# Editing a nanobody against a Roadblock/LAMTOR2 protein

The target is a Roadblock/LAMTOR2 domain-containing protein from an Acidobacteriota bacterium.

Target sequence: MISGDKSVFDQILNSIKEKDLGFDNILIVDSDGIIIEKLDTHESDDTIAAECAGLFKETNRLSDEVALGETAFVQIQFSDKNLLISHVGKGYLMIGVQGDDRQLARSKFWLKVKSIQSLCIIES

Starting nanobody, numbered sequentially along the chain: QVQLQESGGGLVQAGGSLRLSCAASGSIFRIYWTDWDRQAPGKQRELVATILLSGRTIYADSVKGRFTISRDNAKNTVYLQMNSLKPEDTAVYYCNAMILLRNGRYRQYWGQGTQVTVSS

Backbone model:
């Protein structure tokens, strides 16, 4: 088992996992949709990253047209899963895929906290 | 290598105030954030407040307006000022920090905790 070699982003994502909030996965993605860290490995990871980056850009395009400000958070509820997209800053995203929605408010809170902490690392 | 030492806990009546301190010492290159967490008996540990390297702060909704996190960089110490205390604030309070060590590694460090008891 690899220990003491974890990246800071891996440590950040695992701190959310330890909250037991029902996440199937959590990704940190750059502004081009490239994954820089993920909690677990799934076949759909690259697709989720790329599509969420595109969606985030579309929400900002909408906001620019009607002066709503920068997109801070996007939640999409599907029949089986929730998709949570938190803007980290500088176009980086933290993306959660969640099957259990009983703790959605806490999940949003933690993703936002960890996004702001992640930005602290990215800017350093 | 790094130690976090909490102090300032105790017994206080509802409506009262306490100030917790978290002093950091050791081979620290940089502290990226410091959190105050708390854990009440039978409950999950929860975030109370975080202060980032930039000085930006975030609070849990349950303490917003009553608690203030602050930092004294000269003393490498983070404070939690707790005003208008309520019985539901009773918990063990822990500080923890994400620290870049002088050897280039990132590590999270935790203090031992300090008990806060708010009587009605």
């Amino acid at each position: 088992m690899i220990s003491g070699d974890k990246s800071v982003f891996d440590q950040i994502l695992n701190s959310i996992k330890e909250k037991d909030l029902g996440f199937d996965n959590i990704l940190i993605v750059d502004s081009d949709g490239i994954i820089i860290e993920k909690l677990d490995t799934h076949e759909s990871d690259d697709t989720i990253a790329a599509e969420c980056a595109g969606l985030f850009k579309e929400t900002n395009r909408l906001s620019d047209e009607v002066a709503l400000g920068e997109t801070a958070f996007v939640q999409i509820q599907f029949s089986d899963k929730n998709l949570l997209i938190s803007h980290v800053g500088k176009g980086y995203l933290m993306i959660g895929v969640q099957g259990d929605d009983r703790q959605l408010a806490r999940s949003k809170f933690w993703l936002k906290v960890k996004s702001i902490q992640s930005l602290c690392i990215i800017e350093s | 290598q790094v130690q976090l030492q909490e102090s300032g806990g105790g017994l206080v009546q509802a409506g009262g105030s306490l100030r917790l301190s978290c002093a950091a010492s050791g081979s620290i290159f940089r502290i990226y954030w410091t959190d105050w967490d708390r854990q009440a008996p039978g409950k999950q540990r929860e975030l109370v407040a975080t202060i980032l390297l930039s000085g930006r702060t975030i609070y849990a909704d349950s303490v917003k307006g009553r608690f203030t996190i602050s930092r004294d960089n000269a003393k490498n110490t983070v404070y939690l000022q707790m005003n208008s205390l309520k019985p539901e604030d009773t918990a063990v309070y822990y500080c923890n920090a994400m620290i870049l060590l002088r050897n280039g590694r990132y590590r999270q460090y935790w203090g031992q905790g300090t008990q806060v008891t708010v009587s009605s």

Every structure and binding outcome described here is computed, not measured.

## 1. Y32K and D35L

In the starting design, our first baseline, CDR1 residue Y32 touches target C120 and I121 and hydrogen-bonds to S124, while binder D35 hydrogen-bonds to target Q117. What happens with lysine and leucine in their places?

Prediction: The variant ranks far lower, with no reliable binding arrangement. Losing a ring and a polar partner could both matter, but the effects cannot be separated.

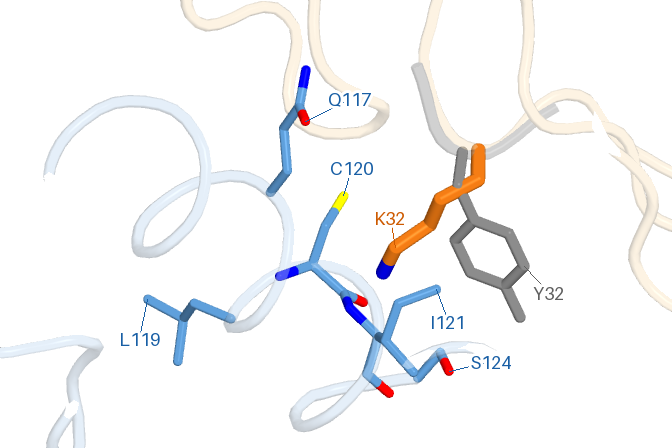
Y32K overlaid on the baseline pose near target C120, I121 and S124, with the old side chain gray, the new one orange and target residues blue. Each close-up shows one of several predicted models, with close polar atoms joined by dashes; the discussion ignores those that don't recur across predictions.

## 2. W33T

CDR1 residue W33 rests against target I12, Q117 and I121. How does threonine compare?

Prediction: Predicted affinity is far lower, and no convincing complex emerges. Threonine is probably too small to cover both target isoleucines.

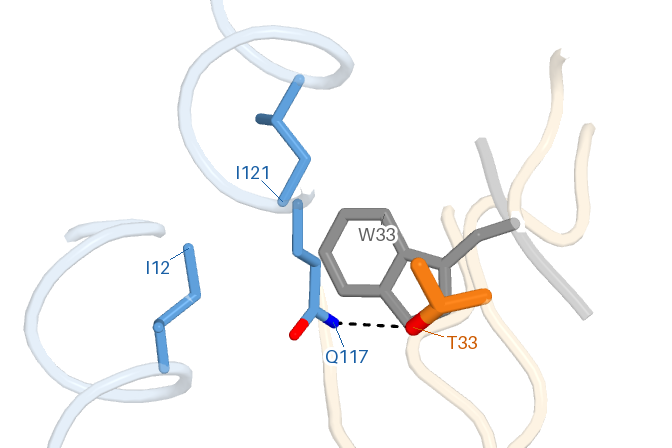
W33T beside target I12, Q117 and I121.

## 3. I58F

In CDR2, I58 contacts target V113 and I116. What does phenylalanine do here?

Prediction: The rank is about the same, so the baseline stays. The ring also reaches target F109, but this hydrophobic patch seems to accept either side chain.

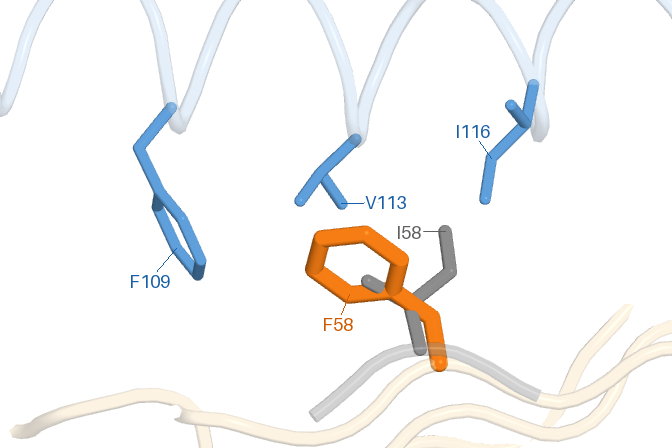
I58F with target F109, V113 and I116.

## 4. S54N and Q108F

CDR2 residue S54 has no consistent target contact, and CDR3 residue Q108 only grazes target Q11. How do asparagine and phenylalanine fare?

Prediction: This variant ranks higher and becomes the baseline. Binder F108 lies against target Q11 and S15, and binder L52 gains target C120. Since N54 remains out of steady contact, the ring covering the helix surface is the likelier contributor, though neither edit is tested alone.

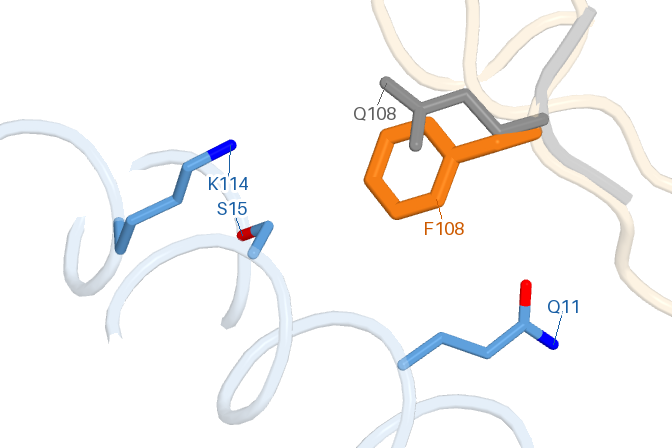
Q108F near target Q11, S15 and K114.

## 5. Y32W and T50L

Binder Y32 hydrogen-bonds to target S124, and CDR2 residue T50 to target Q117. What follows from tryptophan and leucine?

Prediction: The pair ranks far lower. Both new residues touch the target, but both hydrogen bonds vanish, as does the one from binder D35 to target Q117. Depriving that glutamine of polar partners is a plausible cost.

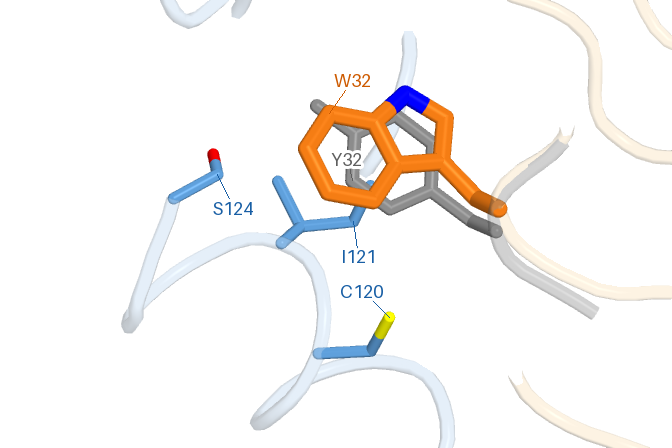
Y32W beside target C120, I121 and S124.

## 6. R30M and D35E

CDR1 residue R30 brushes target S124, while binder D35 bonds to target Q117. What if they become methionine and the longer acid, glutamate?

Prediction: Predicted affinity is lower. Binder M30 makes no steady contact, while E35 keeps the hydrogen bond, touches target W110 and forms a salt bridge with target K114. These contacts do not explain the drop.

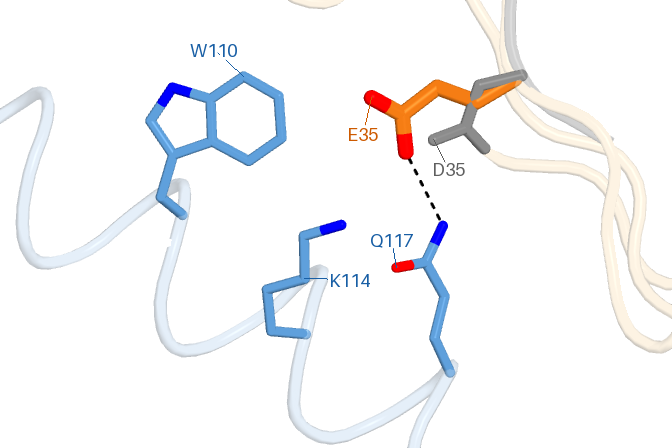
D35E with target W110, K114 and Q117.

## 7. L52F

CDR2 residue L52 sits against target I116, Q117 and C120. How does an aromatic ring compare?

Prediction: It ranks far lower. F52 touches the same residues, but binder D35 and T50 both lose their hydrogen bonds to target Q117. The bulkier side chain may disturb that polar arrangement.

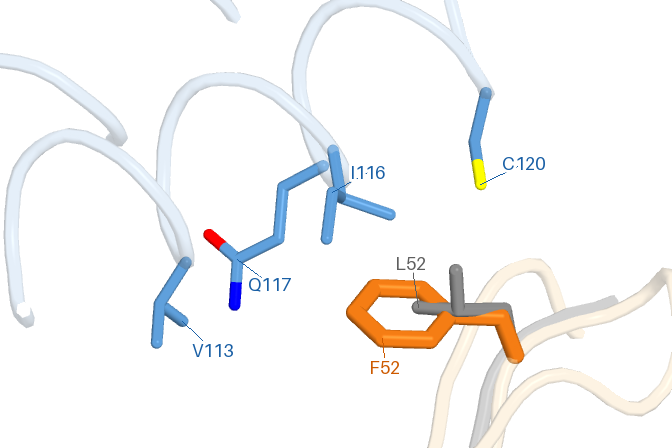
L52F near target I116, Q117 and C120.

## 8. L53I and F108Y

CDR2 residue L53 skims target C120, and binder F108 covers target Q11 and S15. What do isoleucine and tyrosine change?

Prediction: Predicted affinity is essentially unchanged, and neither edit is kept. Binder I53 meets target C120, Y108 makes a backbone hydrogen bond with target Q11, and salt bridges form to target K19 and K114. Lost packing against target V8, I12 and Q117 may offset these gains.

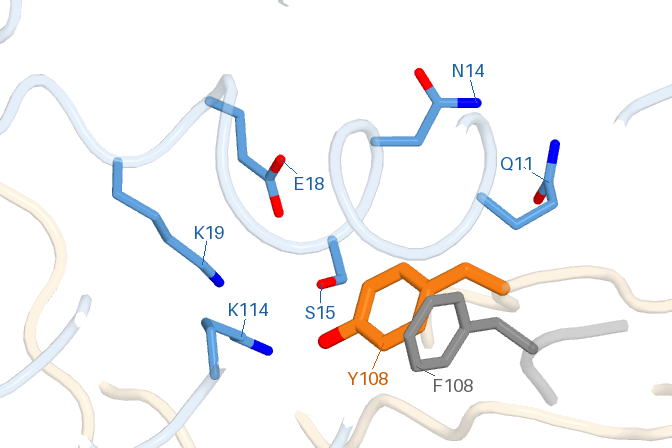
F108Y beside target Q11, N14 and S15.

## 9. W33Y

Binder W33 still spans target I12, Q117 and I121. What about tyrosine, a smaller aromatic with a hydroxyl?

Prediction: The variant ranks about level with the baseline, which stays. Y33 contacts target Q117 and hydrogen-bonds to target K114, but leaves both isoleucines. It apparently trades hydrophobic contact for a polar one of similar worth.

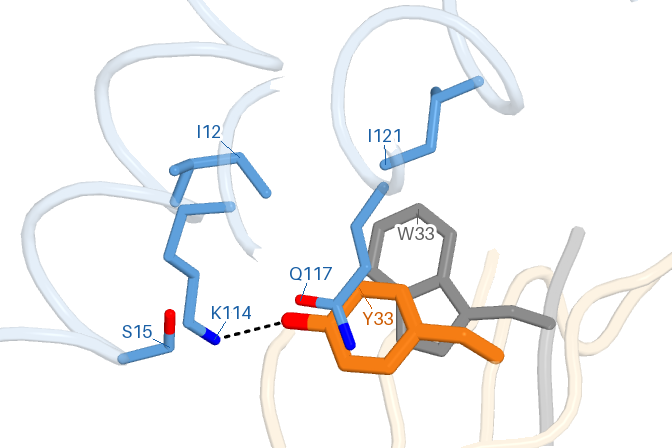
W33Y with target I12, K114, Q117 and I121.

## 10. I58V and Y106F

Binder I58 touches target I116. CDR3 residue Y106 contacts target D5, V8 and I121, with a backbone hydrogen bond to Q11. Does trimming both side chains matter?

Prediction: The rank hardly moves, and the baseline stands. V58 only grazes its patch, while F106 touches target M1, V8 and I121 and retains the backbone bond. The tyrosine hydroxyl appears dispensable.

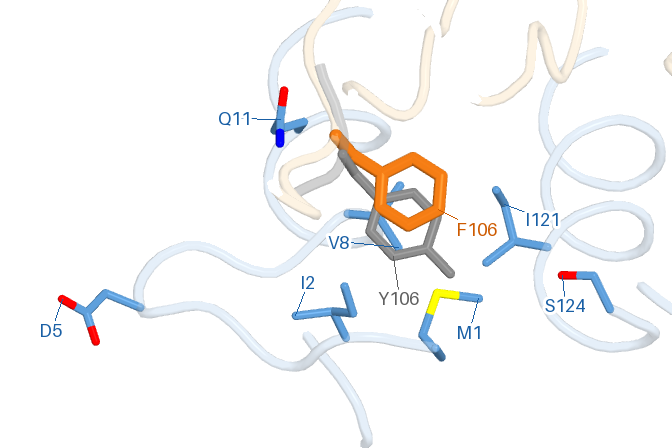
Y106F near target M1, V8, Q11 and I121.

## 11. W33Q and Y106I

Binder W33 and Y106 share target I121, and reach target I12 and V8 respectively. How do glutamine and isoleucine perform?

Prediction: Predicted affinity is far lower, and the binder has no dependable placement. Given W33T, losing the ring at position 33 is a likely cause, although Y106I may contribute.

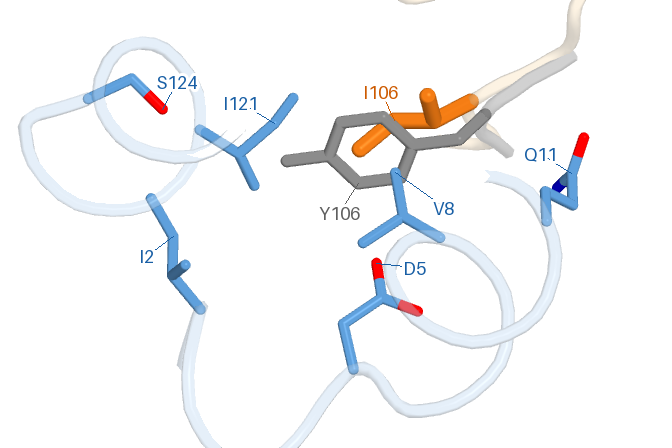
Y106I overlaid on the baseline pose near target V8, Q11 and I121.

## 12. W33F

What if phenylalanine replaces binder W33 against target I12, Q117 and I121?

Prediction: The variant ranks higher, and F33 joins the baseline. It keeps those contacts, while binder D35 and framework D37 form salt bridges with target K114 and K19 respectively. A compact, nonpolar ring may preserve the packing while letting these charges approach.

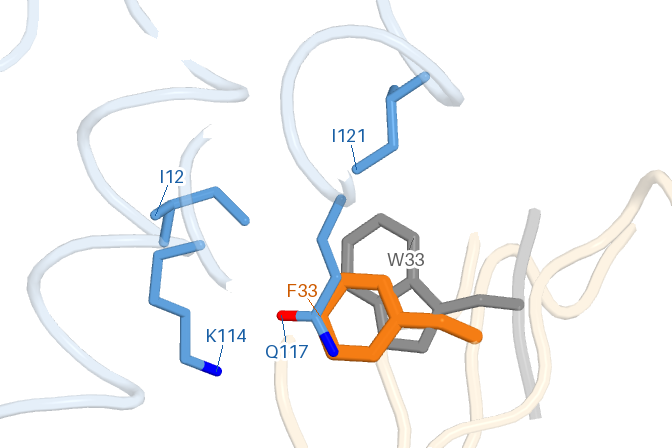
W33F beside target I12, K114, Q117 and I121.

## 13. L53P and I58W

Binder L53 lightly touches target C120 and S124, and binder I58 meets target F109 and I116. What do proline and tryptophan do in CDR2?

Prediction: Together they rank far lower, leaving no trustworthy model of the complex. Proline may distort the loop, or tryptophan may be too large for the patch.

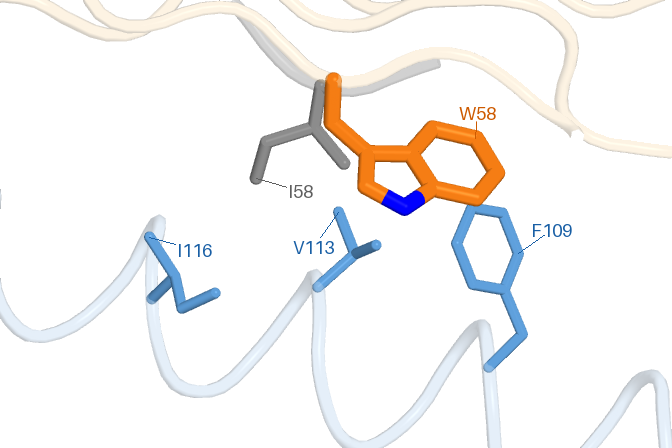
I58W overlaid on the baseline pose near target F109, V113 and I116.

## 14. R107P

CDR3 residue R107 makes only glancing contact with target Q11. How does proline fare here?

Prediction: Predicted affinity stays about the same, and the edit is not kept. P107 is similarly peripheral, which may explain the tolerance despite some shifting contacts elsewhere.

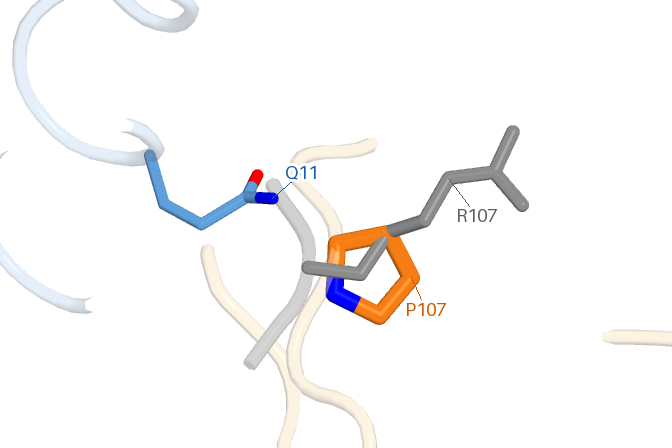
R107P with target Q11.

## 15. Y106N and R107L

Binder Y106 leans on target V8 and I121, while its neighbour R107 brushes target Q11. What results from asparagine and leucine?

Prediction: The variant ranks much like the baseline, which remains. Both new residues make only faint contact, suggesting that the ring at position 106 is not essential in this design.

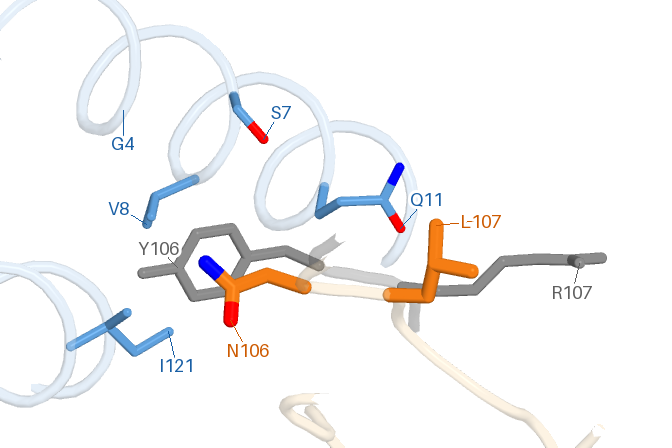
Y106N and R107L near target V8, Q11 and I121.

## 16. Y32L and I58F

Binder Y32 now rests on target I121, and binder I58 on target F109 and I116. How do leucine and phenylalanine compare?

Prediction: Predicted affinity is higher, and both edits are kept. L32 retains target I121, and F58 adds target V113. Binder F33 also reaches target S15, and binder D35 gains a salt bridge to target K19. I58F alone made little difference earlier, so the benefit may come from Y32L or from the combination in this baseline.

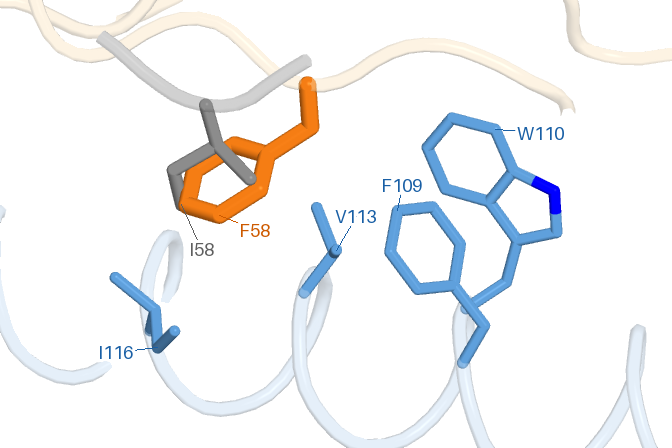
I58F beside target F109, W110, V113 and I116.

## What the predictions favor

The best design is variant 16, which carries Y32L, W33F, S54N, I58F and Q108F and ranks far higher than the start.

Final sequence: QVQLQESGGGLVQAGGSLRLSCAASGSIFRILFTDWDRQAPGKQRELVATILLNGRTFYADSVKGRFTISRDNAKNTVYLQMNSLKPEDTAVYYCNAMILLRNGRYRFYWGQGTQVTVSS

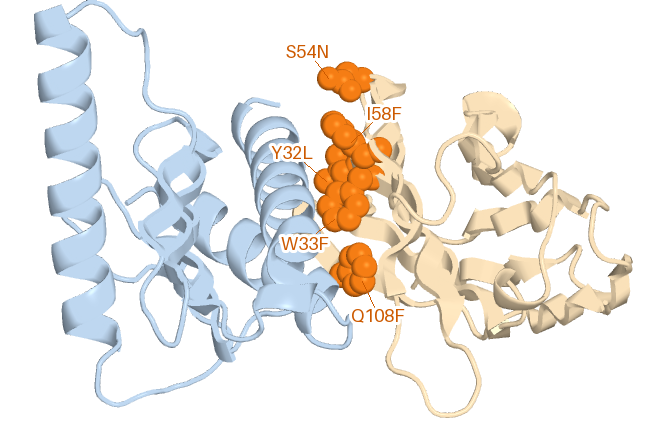
The final complex, with the target pale blue, the binder pale orange and side chains that differ from the start as orange spheres.

The predictions favor well-fitted hydrophobic side chains around a polar centre. Binder position 33 needs an aromatic ring, and phenylalanine, lying against target I12 and I121, does best of those tried. Binder D35 and T50 supply hydrogen bonds to target Q117, with leucine preferred over phenylalanine beside them at position 52. The binder's acids D35 and D37 complement the target lysines K114 and K19.

Around this centre, the best design places L32 on target I121, F58 on target F109, V113 and I116, and F108 on target N14 and S15, although each was adopted in a paired edit. Binder positions 106 and 107 appear more forgiving.

The predictions argue against small or non-aromatic polar residues at position 33, and against edits that strip target Q117 of its hydrogen bonds. The pairs Y32K with D35L and L53P with I58W also fare poorly. An extra contact or salt bridge does not by itself ensure higher predicted affinity.